Side-chain swaps in a nanobody modelled against CHCHD7

The target is coiled-coil-helix-coiled-coil-helix domain-containing protein 7 (CHCHD7) from Neoptera: MPKVHLPADNPCALEHESSLKCLSRNHYDKDKCALFFANYTNCQKFWTSVRHERKRNGISPELPPAAERDKIKAEHIKTKPE

The starting binder is a nanobody of 124 residues: QVQLQESGGGLVQAGGSLRLSCTTSGFTSGISVASWFRQAPGEEREFVGAILSSTSVTDYADSVKGRFTISRDNAKNTFYLQMNSLKTEDTAVYYCAKVFFGGMPRSPSSIDYWGQGTQVTVSS

The predicted pose of the binder on its target:
Amino acid sequence: MPKVHLPADNPCALEHESSLKCLSRNHYDKDKCALFFANYTNCQKFWTSVRHERKRNGISPELPPAAERDKIKAEHIKTKPE
Amino acid sequence: QVQLQESGGGLVQAGGSLRLSCTTSGFTSGISVASWFRQAPGEEREFVGAILSSTSVTDYADSVKGRFTISRDNAKNTFYLQMNSLKTEDTAVYYCAKVFFGGMPRSPSSIDYWGQGTQVTVSS
């Protein structure tokens, strides 16, 4: 599995890869992979929400650096779930 | 504080049916995956099935497909596991769970919140 590379800087790279692997294993039957697509979409929506919150508060960069993401996710889960 | 609480467990004969409920509180609005896992004595927790918070899209483990159905009632902050055609192999503690997202969505290690569990015992 390749590293997430900086030019794309995709905070949902693992979720995206999981959805692609699901499709490959299931002969591209999308109905069998709906949970994986939802997982990827949820990840995207979470980080979009975080970016918007940081923009409102004047925090830069709007997308948190990769090293900070686990902590930020954990903080949001504990205090502002979903 | 985020909380999940299961109810509806009990003793049932093989071939019978049982409905579990999971009541949630302390969640803000958002997209999540609501799921059920189970754990038999001496085993790891295993995925049973899941439903998206905002759609009817579901996913089930092969061992329960066609017998178990997950549904939700957003007005009550509750989701359900309808278990039909129960087998003795279904005996386990059932946990409701929620995840915002994780790299392995069927994996217990990706779950953000767990309930306390409810026992289901299927007698022959």
């Amino acid at each position: 599995m390749p590293k997430v590379h900086l030019p794309a800087d995709n905070p949902c790279a693992l979720e995206h890869e999981s959805s692609l692997k699901c499709l490959s294993r299931n002969h591209y039957d999308k109905d069998k992979c709906a949970l994986f697509f939802a997982n990827y979409t949820n990840c995207q929506k979470f980080w979009t929400s975080v970016r918007h919150e940081r923009k409102r508060n004047g925090i830069s960069p709007e997308l948190p650096p990769a090293a900070e993401r686990d902590k930020i996710k954990a903080e949001h889960i504990k205090t502002k779930p979903e | 504080q985020v909380q999940l609480q299961e109810s509806g467990g009990g003793l049932v004969q093989a071939g019978g049916s049982l409905r579990l409920s999971c009541t949630t509180s302390g969640f803000t609005s958002g997209i999540s995956v609501a799921s059920w896992f189970r754990q038999a004595p001496g085993e790891e927790r295993e995925f049973v099935g899941a439903i998206l918070s905002s759609t009817s899209v579901t996913d089930y483990a092969d061992s329960v497909k066609g017998r178990f159905t997950i549904s939700r009632d957003n007005a009550k902050n509750t989701f359900y596991l309808q278990m039909n055609s129960l087998k003795t192999e279904d005996t386990a503690v059932y946990y409701c769970a929620k995840v915002f997202f994780g790299g392995m969505p069927r994996s217990p290690s990706s779950i953000d919140y767990w309930g306390q569990g409810t026992q289901v015992t299927v007698s022959s």

All structures and outcomes here are computed predictions, not experimental measurements. Residues are numbered sequentially along each chain, without an antibody numbering scheme.

The site is mostly helical. Binder Val33, Phe47, Ala50 and Asp59 gather around target Leu35, while binder Leu52 and Val57 cover target Ala38 and Ala34. CDR3, the third of the nanobody's three binding loops, reaches target residues that include Ser18, Asn39, Phe46, Lys73 and Ile77. Each trial alters the working design, the best binder so far, and swaps are carried forward only if they improve on it.

Trial 1 makes the swaps Phe27→His/Leu52→Tyr, and predicted affinity falls far below that of the starting design. Beforehand, Phe27 in CDR1 only grazes target Pro81 and Glu82, and Leu52 in CDR2 rests on target Ala38. The variant cannot be placed reliably on the target. Tyrosine may be too bulky for the space over Ala38, but the two swaps cannot be judged separately.

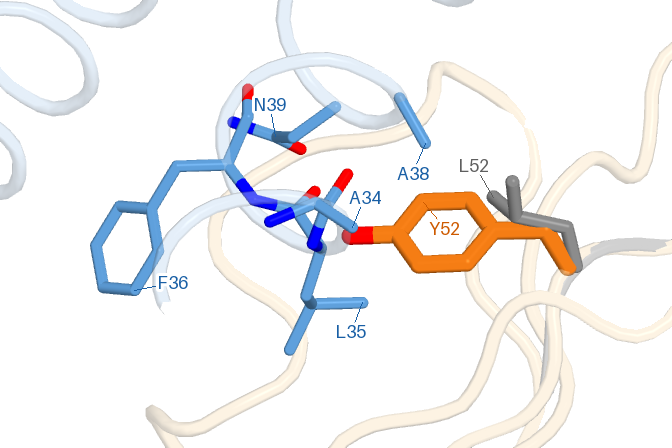
Leu52→Tyr laid onto the earlier pose near target Ala34, Leu35 and Ala38, with the old side chain gray, the new one orange and target residues blue. Dashes in these pictures mark polar contacts in a single prediction; a bond that most other predictions lack is treated as absent in the text.

Trial 2, Gly30→Asn, appears beneficial to predicted binding. Neither residue at this CDR1 position keeps a steady hold on the target, so the contacts do not explain the gain. Replacing a flexible glycine may narrow the range of shapes the loop adopts. Asn30 enters the working design.

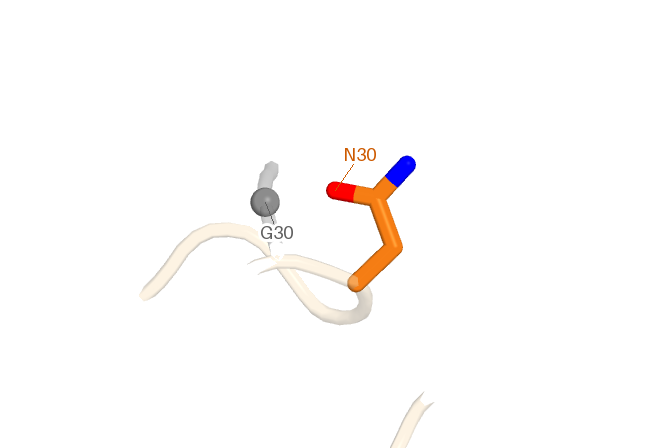
Gly30→Asn, with the old binder laid onto the new pose and no target residue close enough to draw.

Trial 3 makes Pro105→Leu in CDR3, and the modelled variant is seemingly a weaker binder than the working design. Leucine meets the same target residues as proline, Leu35, Phe36 and Asn39, but the nanobody shifts. Binder Phe47 and Ala50 leave target Leu35, and binder Gly103 loses its backbone hydrogen bond to target Ser18. The longer side chain probably disturbs a close fit, and new contacts from binder Asp59 and Met104 do not make up for it.

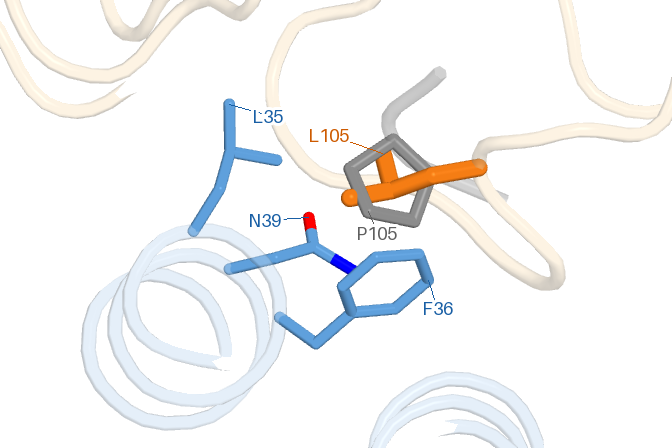
Pro105→Leu beside target Leu35, Phe36 and Asn39.

Trial 4, Ile31→Pro/Val99→Phe, may well bind more tightly than the working design, according to the prediction. Position 31 in CDR1 brushes target Asn42 both before and after. In CDR3, Phe99 just reaches target Asn39, whereas valine had no lasting contact. Such light touches suggest an effect on loop shape or internal packing, though neither swap can be credited alone. Both are carried forward.

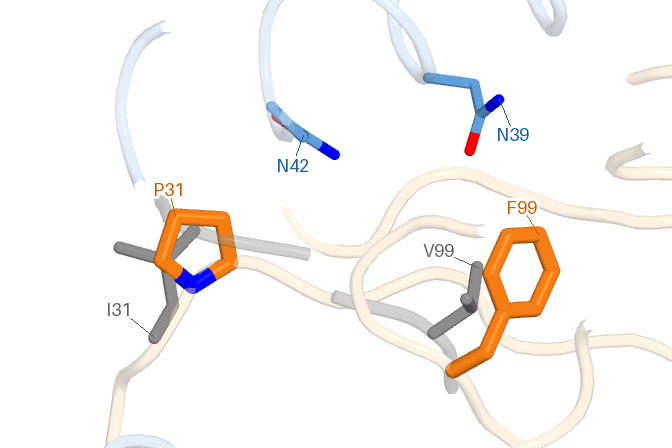
Ile31→Pro/Val99→Phe with target Asn39 and Asn42.

Trial 5, Phe101→Tyr, brings a decline in predicted affinity. Phe101 in CDR3 nestles among target Glu15, Asn39, Asn42, Cys43, Phe46, Trp47 and Lys73, and its backbone hydrogen-bonds to Lys73. Tyrosine keeps that bond but lies against only Phe46 and Lys73. The backbone bonds from binder Phe100 to target Asn42 and from binder Gly102 to target Asn39 also disappear, although contacts form around target residues 77 to 79. The pocket seems to have little room for an added hydroxyl.

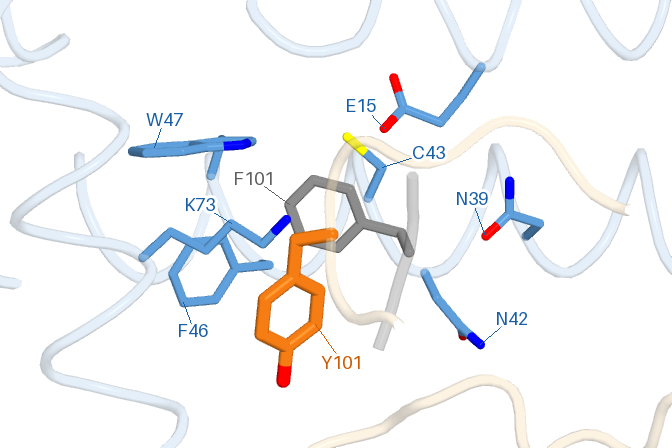
Phe101→Tyr among target residues including Cys43, Phe46, Trp47 and Lys73.

Trial 6, Pro105→Thr, appears strongly detrimental to predicted binding. Threonine still touches target Phe36 and Asn39 but loses target Leu35, as does binder Ala50. The bond from binder Phe100 to target Asn42 goes too, and new contacts with target Lys78 and Thr79 do not compensate. Since leucine also fares poorly here, proline's compact nonpolar ring and constrained backbone may both matter.

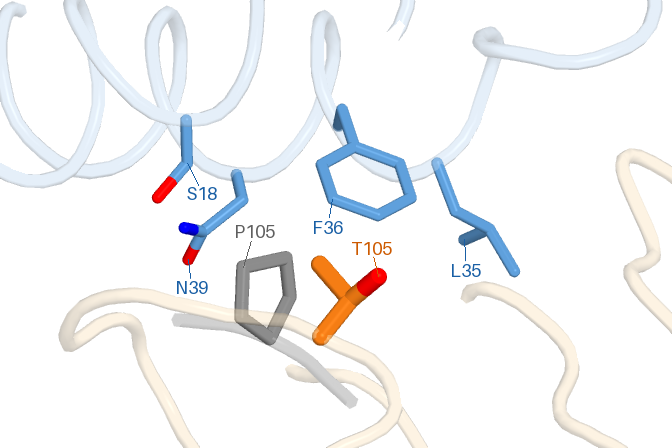
Pro105→Thr with target Ser18, Leu35, Phe36 and Asn39.

Trial 7 combines Phe99→Trp/Phe101→Met, giving what seems a much weaker binder in the modelled complex. Trp99 makes fuller contact than its predecessor, lying against target Leu35 and Asn39. Met101 retains target Cys43, Phe46 and Lys73 but misses the rest of the pocket, including Trp47, and binder Arg106 leaves target Phe36. Losing the ring at 101 is a plausible cause, though the bulkier tryptophan may contribute.

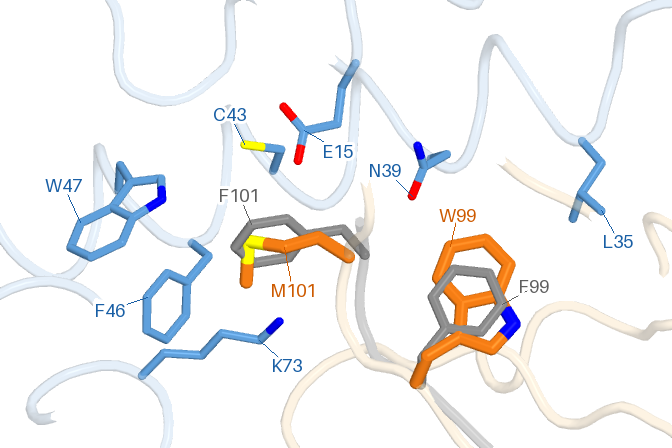
Phe99→Trp/Phe101→Met near target Leu35, Asn39, Phe46, Trp47 and Lys73.

Trial 8 takes Phe101→Leu alone, and the variant is expected to bind less tightly than the working design. Like methionine, leucine reaches only target Cys43, Phe46 and Lys73, and it also gives up the backbone bond to Lys73. Binder Val33 and Ala50 come away from target Leu35. Hydrophobicity alone seems insufficient: the substitutions at 101 all point to a pocket suited to a flat, unsubstituted aromatic ring.

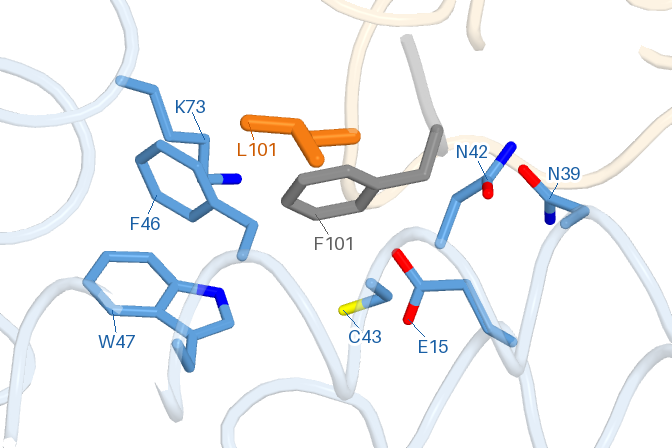
Phe101→Leu among target residues including Glu15, Cys43, Phe46, Trp47 and Lys73.

Trial 9, Leu52→Asp/Pro105→Ile, causes a large decline in predicted affinity. The original residues cover target Ala38 and the patch around target Leu35, while the variant has no dependable pose from which to read contacts. Burying a carboxylate against alanine is generally costly, and isoleucine removes a proline that has already been hard to replace. Either swap, or both, could be responsible.

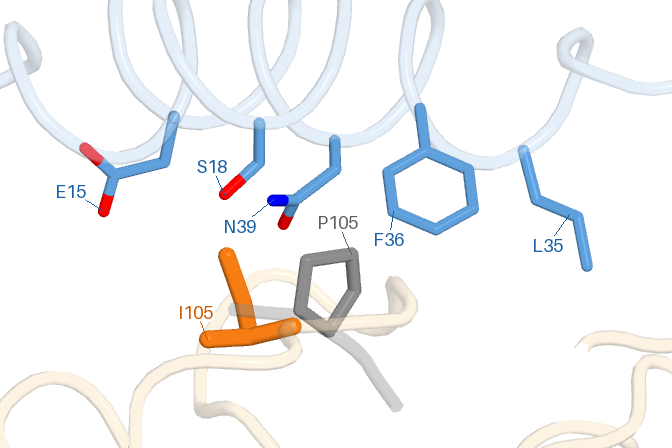
Pro105→Ile with target Glu15, Ser18, Leu35, Phe36 and Asn39.

Trial 10, Asp59→Tyr/Gly103→Trp, appears highly detrimental to modelled binding. In the working design, Asp59 in CDR2 touches target Leu35, and the backbone of Gly103 in CDR3 hydrogen-bonds to target Glu15 and Ser18. With large aromatic groups at both positions, no trustworthy arrangement of the complex emerges. Crowding is a reasonable guess, but it cannot be assigned to one position.

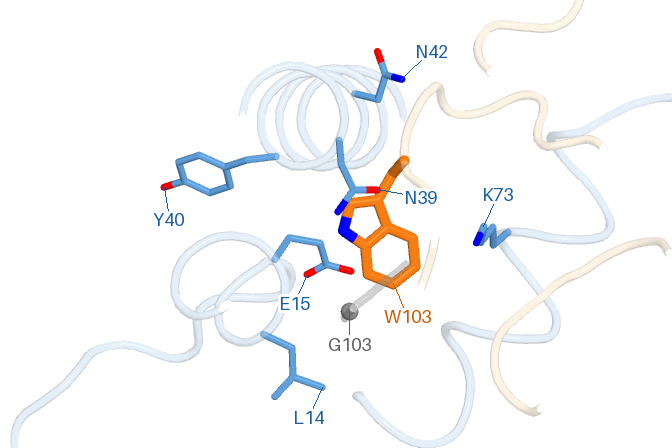
Gly103→Trp laid onto the earlier pose, near target Leu14, Glu15, Asn39 and Tyr40.

Trial 11 makes Asp112→Asn in CDR3, and the modelled variant is seemingly a far weaker binder. Aspartate forms a salt bridge with target Lys73. Asparagine, similar in size but neutral, loses the bridge and leans on target Ile77, while binder Gly103 loses its bond to target Glu15. Because the swap changes charge and hardly changes shape, it suggests that the charge is what counts.

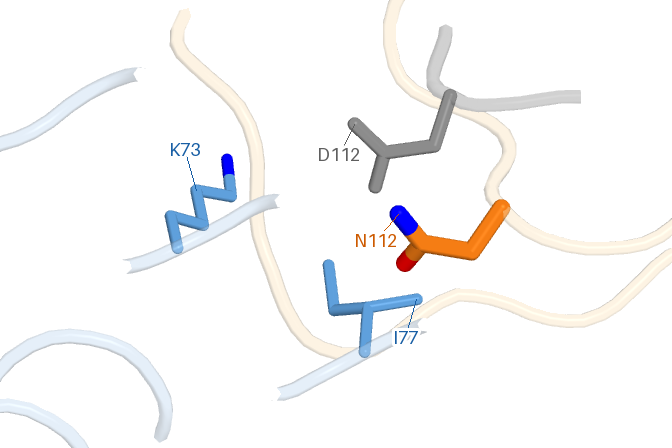
Asp112→Asn beside target Lys73 and Ile77.

Trial 12, Gly26→Gln/Gly102→Asn, may well bind less tightly than the working design, as computed. Gly26 in CDR1 skims target Lys80, whereas glutamine finds no steady partner. Asn102 in CDR3 preserves the backbone bond to target Asn39, and target Leu35 trades its contact with binder Pro105 for one with Val57. Either glycine might permit a useful loop shape, but these small changes do not settle the cause.

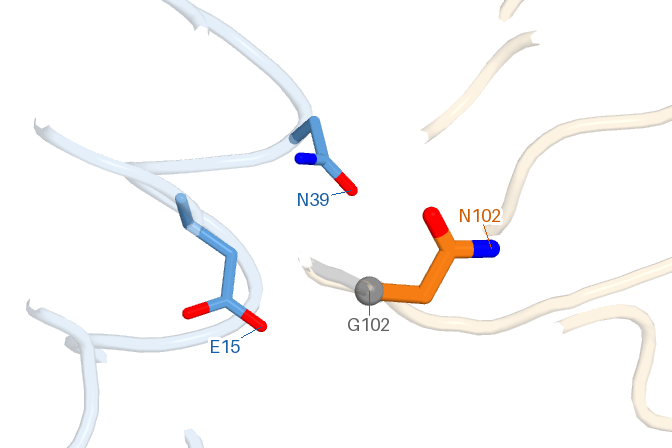
Gly102→Asn with target Glu15 and Asn39.

Trial 13, Gly102→Lys/Gly103→Arg, shows no real departure from the working design in predicted affinity. The backbone bonds to target Asn39 and Ser18 survive, the one to target Glu15 is no longer seen, and Arg103 lies against target Leu14. Main-chain bonding probably explains why these positions can accept long, flexible side chains. With no gain, the working design keeps both glycines.

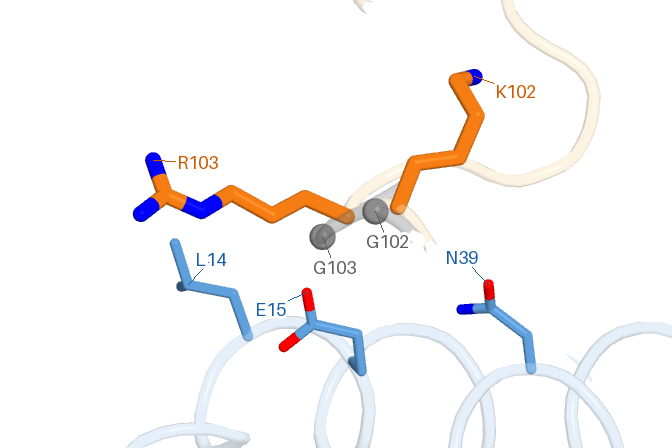
Gly102→Lys/Gly103→Arg with target Leu14, Glu15 and Asn39.

Trial 14, Asp112→Ser, appears detrimental to predicted binding. The salt bridge to target Lys73 again vanishes, and serine only grazes target Ile77, while binder Val2 picks up target Lys78. The penalty is smaller than with asparagine, but both neutral replacements support the inference that Lys73 favors an acidic partner.

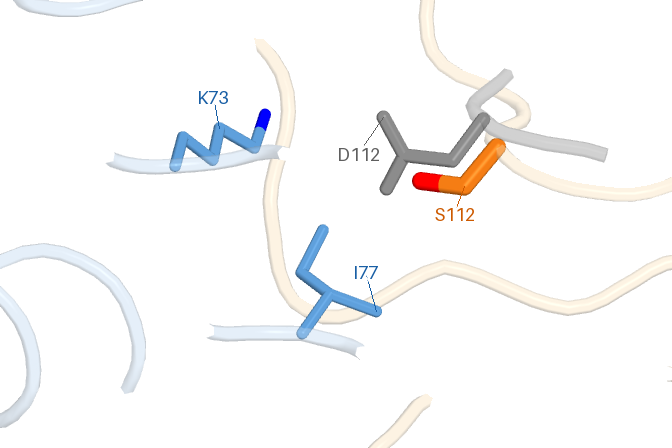
Asp112→Ser beside target Lys73 and Ile77.

Trial 15 pairs Gly26→Glu/Leu52→Val, and the modelled variant seems about as good a binder as the working design. Glu26 loses glycine's faint contact with target Lys80, and valine covers target Ala38 as leucine does. A smaller aliphatic side chain therefore seems acceptable at 52, at least in this pairing. Neither swap is kept.

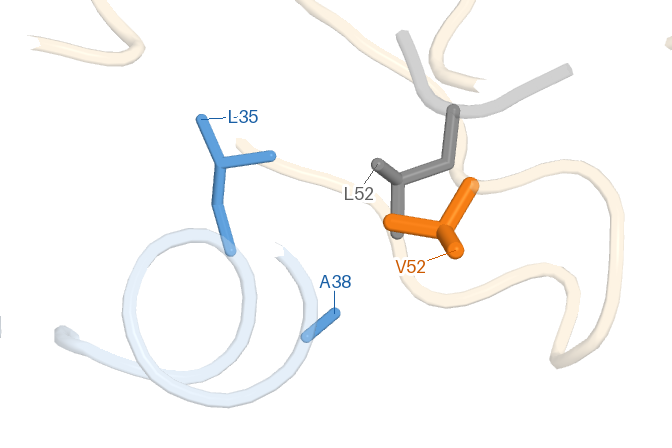
Leu52→Val beside target Leu35 and Ala38.

Trial 16, Thr28→Ile/Val33→Trp, is predicted to bind less tightly than the working design. Both swaps lie in CDR1. Isoleucine loses threonine's light contact with target Lys78 and Thr79. Tryptophan extends from target Leu35 onto Ala38, while binder Ala50 and Leu52 lose their respective contacts with those residues. The large ring may simply displace its neighbours, although the loss of the threonine hydroxyl could also matter.

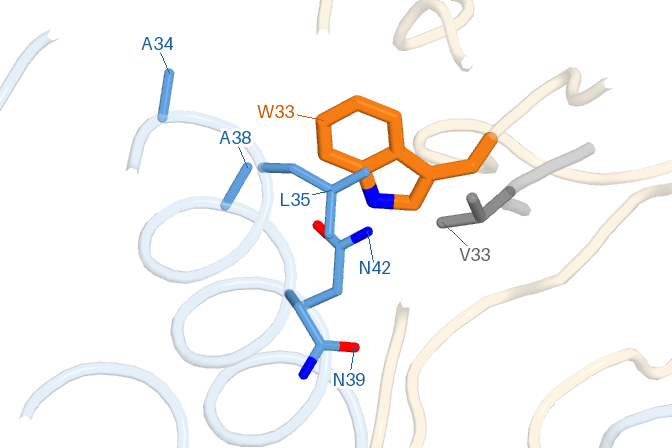
Val33→Trp with target Ala34, Leu35, Ala38, Asn39 and Asn42.

Trial 17 makes Gly26→Glu by itself, and predicted affinity declines. Only the faint contact with target Lys80 is lost, which hardly explains the result, so glycine's backbone freedom may be what matters. Comparison with trial 15 hints that Val52 offsets this cost there, although that swap has not been tested alone.

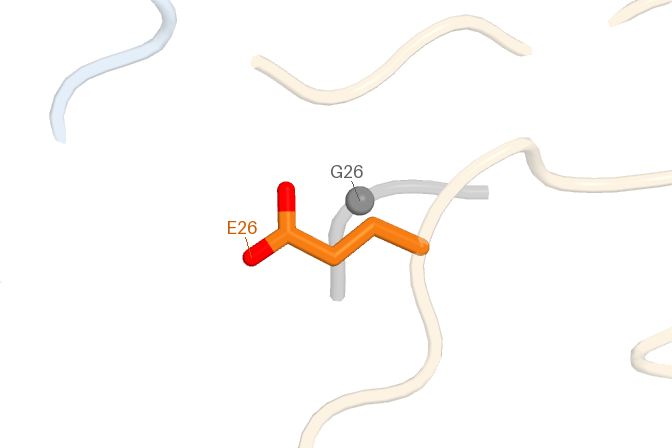
Gly26→Glu, with the old binder laid onto the new pose and no target residue near enough to draw.

Trial 18, Ala34→Asn/Tyr113→Phe, appears beneficial to predicted binding. Binder position 34 in CDR1 has no steady target contact before or after. In CDR3, Tyr113 only brushes target Ile77, whereas phenylalanine settles against both Ile77 and Lys78. Binder Val2 also meets Lys78, and binder Gly26 forms backbone hydrogen bonds with target Thr79. In exchange, binder Phe100 loses its bond to target Asn42, and Phe101 draws away from target Asn39 and Asn42. The less polar ring at 113 may suit isoleucine and the lysine's hydrocarbon stem, but Asn34 could act indirectly. Both swaps are kept.

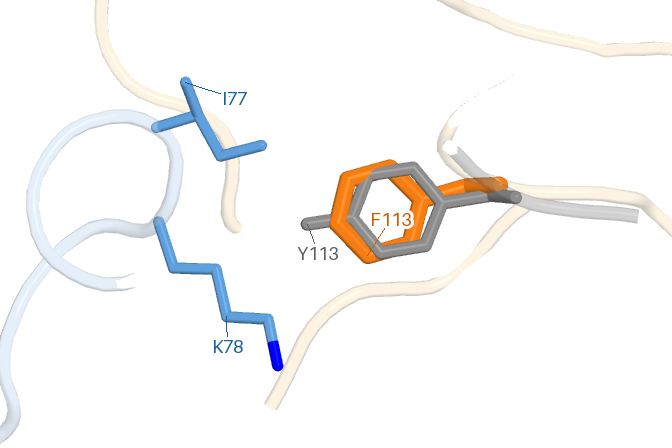
Tyr113→Phe beside target Ile77 and Lys78.

The best design overall carries Gly30→Asn/Ile31→Pro/Ala34→Asn/Val99→Phe/Tyr113→Phe. It is predicted to bind far better than the start, and its interface is modelled with confidence.

Its sequence is: QVQLQESGGGLVQAGGSLRLSCTTSGFTSNPSVNSWFRQAPGEEREFVGAILSSTSVTDYADSVKGRFTISRDNAKNTFYLQMNSLKTEDTAVYYCAKFFFGGMPRSPSSIDFWGQGTQVTVSS

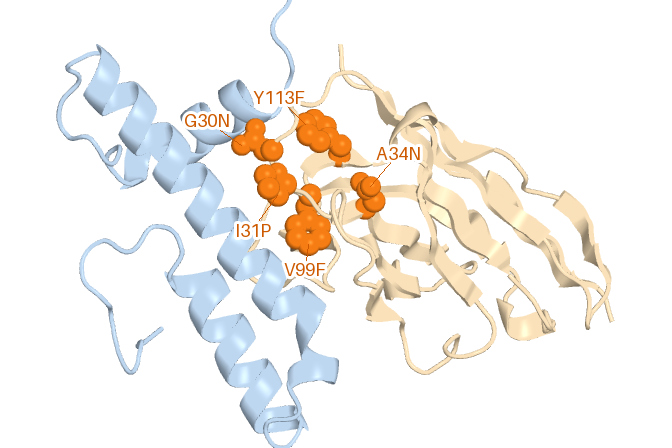
The whole final complex, with the target pale blue, the binder pale orange and the side chains that differ from the start as orange spheres.

Against this target, the predictions favor a binder anchored by CDR3. They prefer phenylalanine at 101 for the pocket lined by target Cys43, Phe46, Trp47 and Lys73, proline at 105 against target Leu35, Phe36 and Asn39, and aspartate at 112 opposite target Lys73. Binder positions 102 and 103 bond through their backbones and tolerate at least a lysine and arginine pair. Over target Leu35 and Ala38, the favored designs keep modest aliphatic side chains at binder positions 33, 50 and 52.

Along target residues 76 to 79, the favored design uses binder Gly26 and Thr28 for hydrogen bonds, and Val2, Phe100 and Phe113 for packing. The predictions also favor Asn30, Pro31 together with Phe99, and Asn34 together with Phe113, although several of these make little direct contact. They argue against replacing Phe101, Pro105 or Gly26 and against neutralizing Asp112. Less certainly, because the evidence comes from paired swaps, they disfavor large aromatic side chains at 33, 52, 59 and 103, and a negative charge at 52.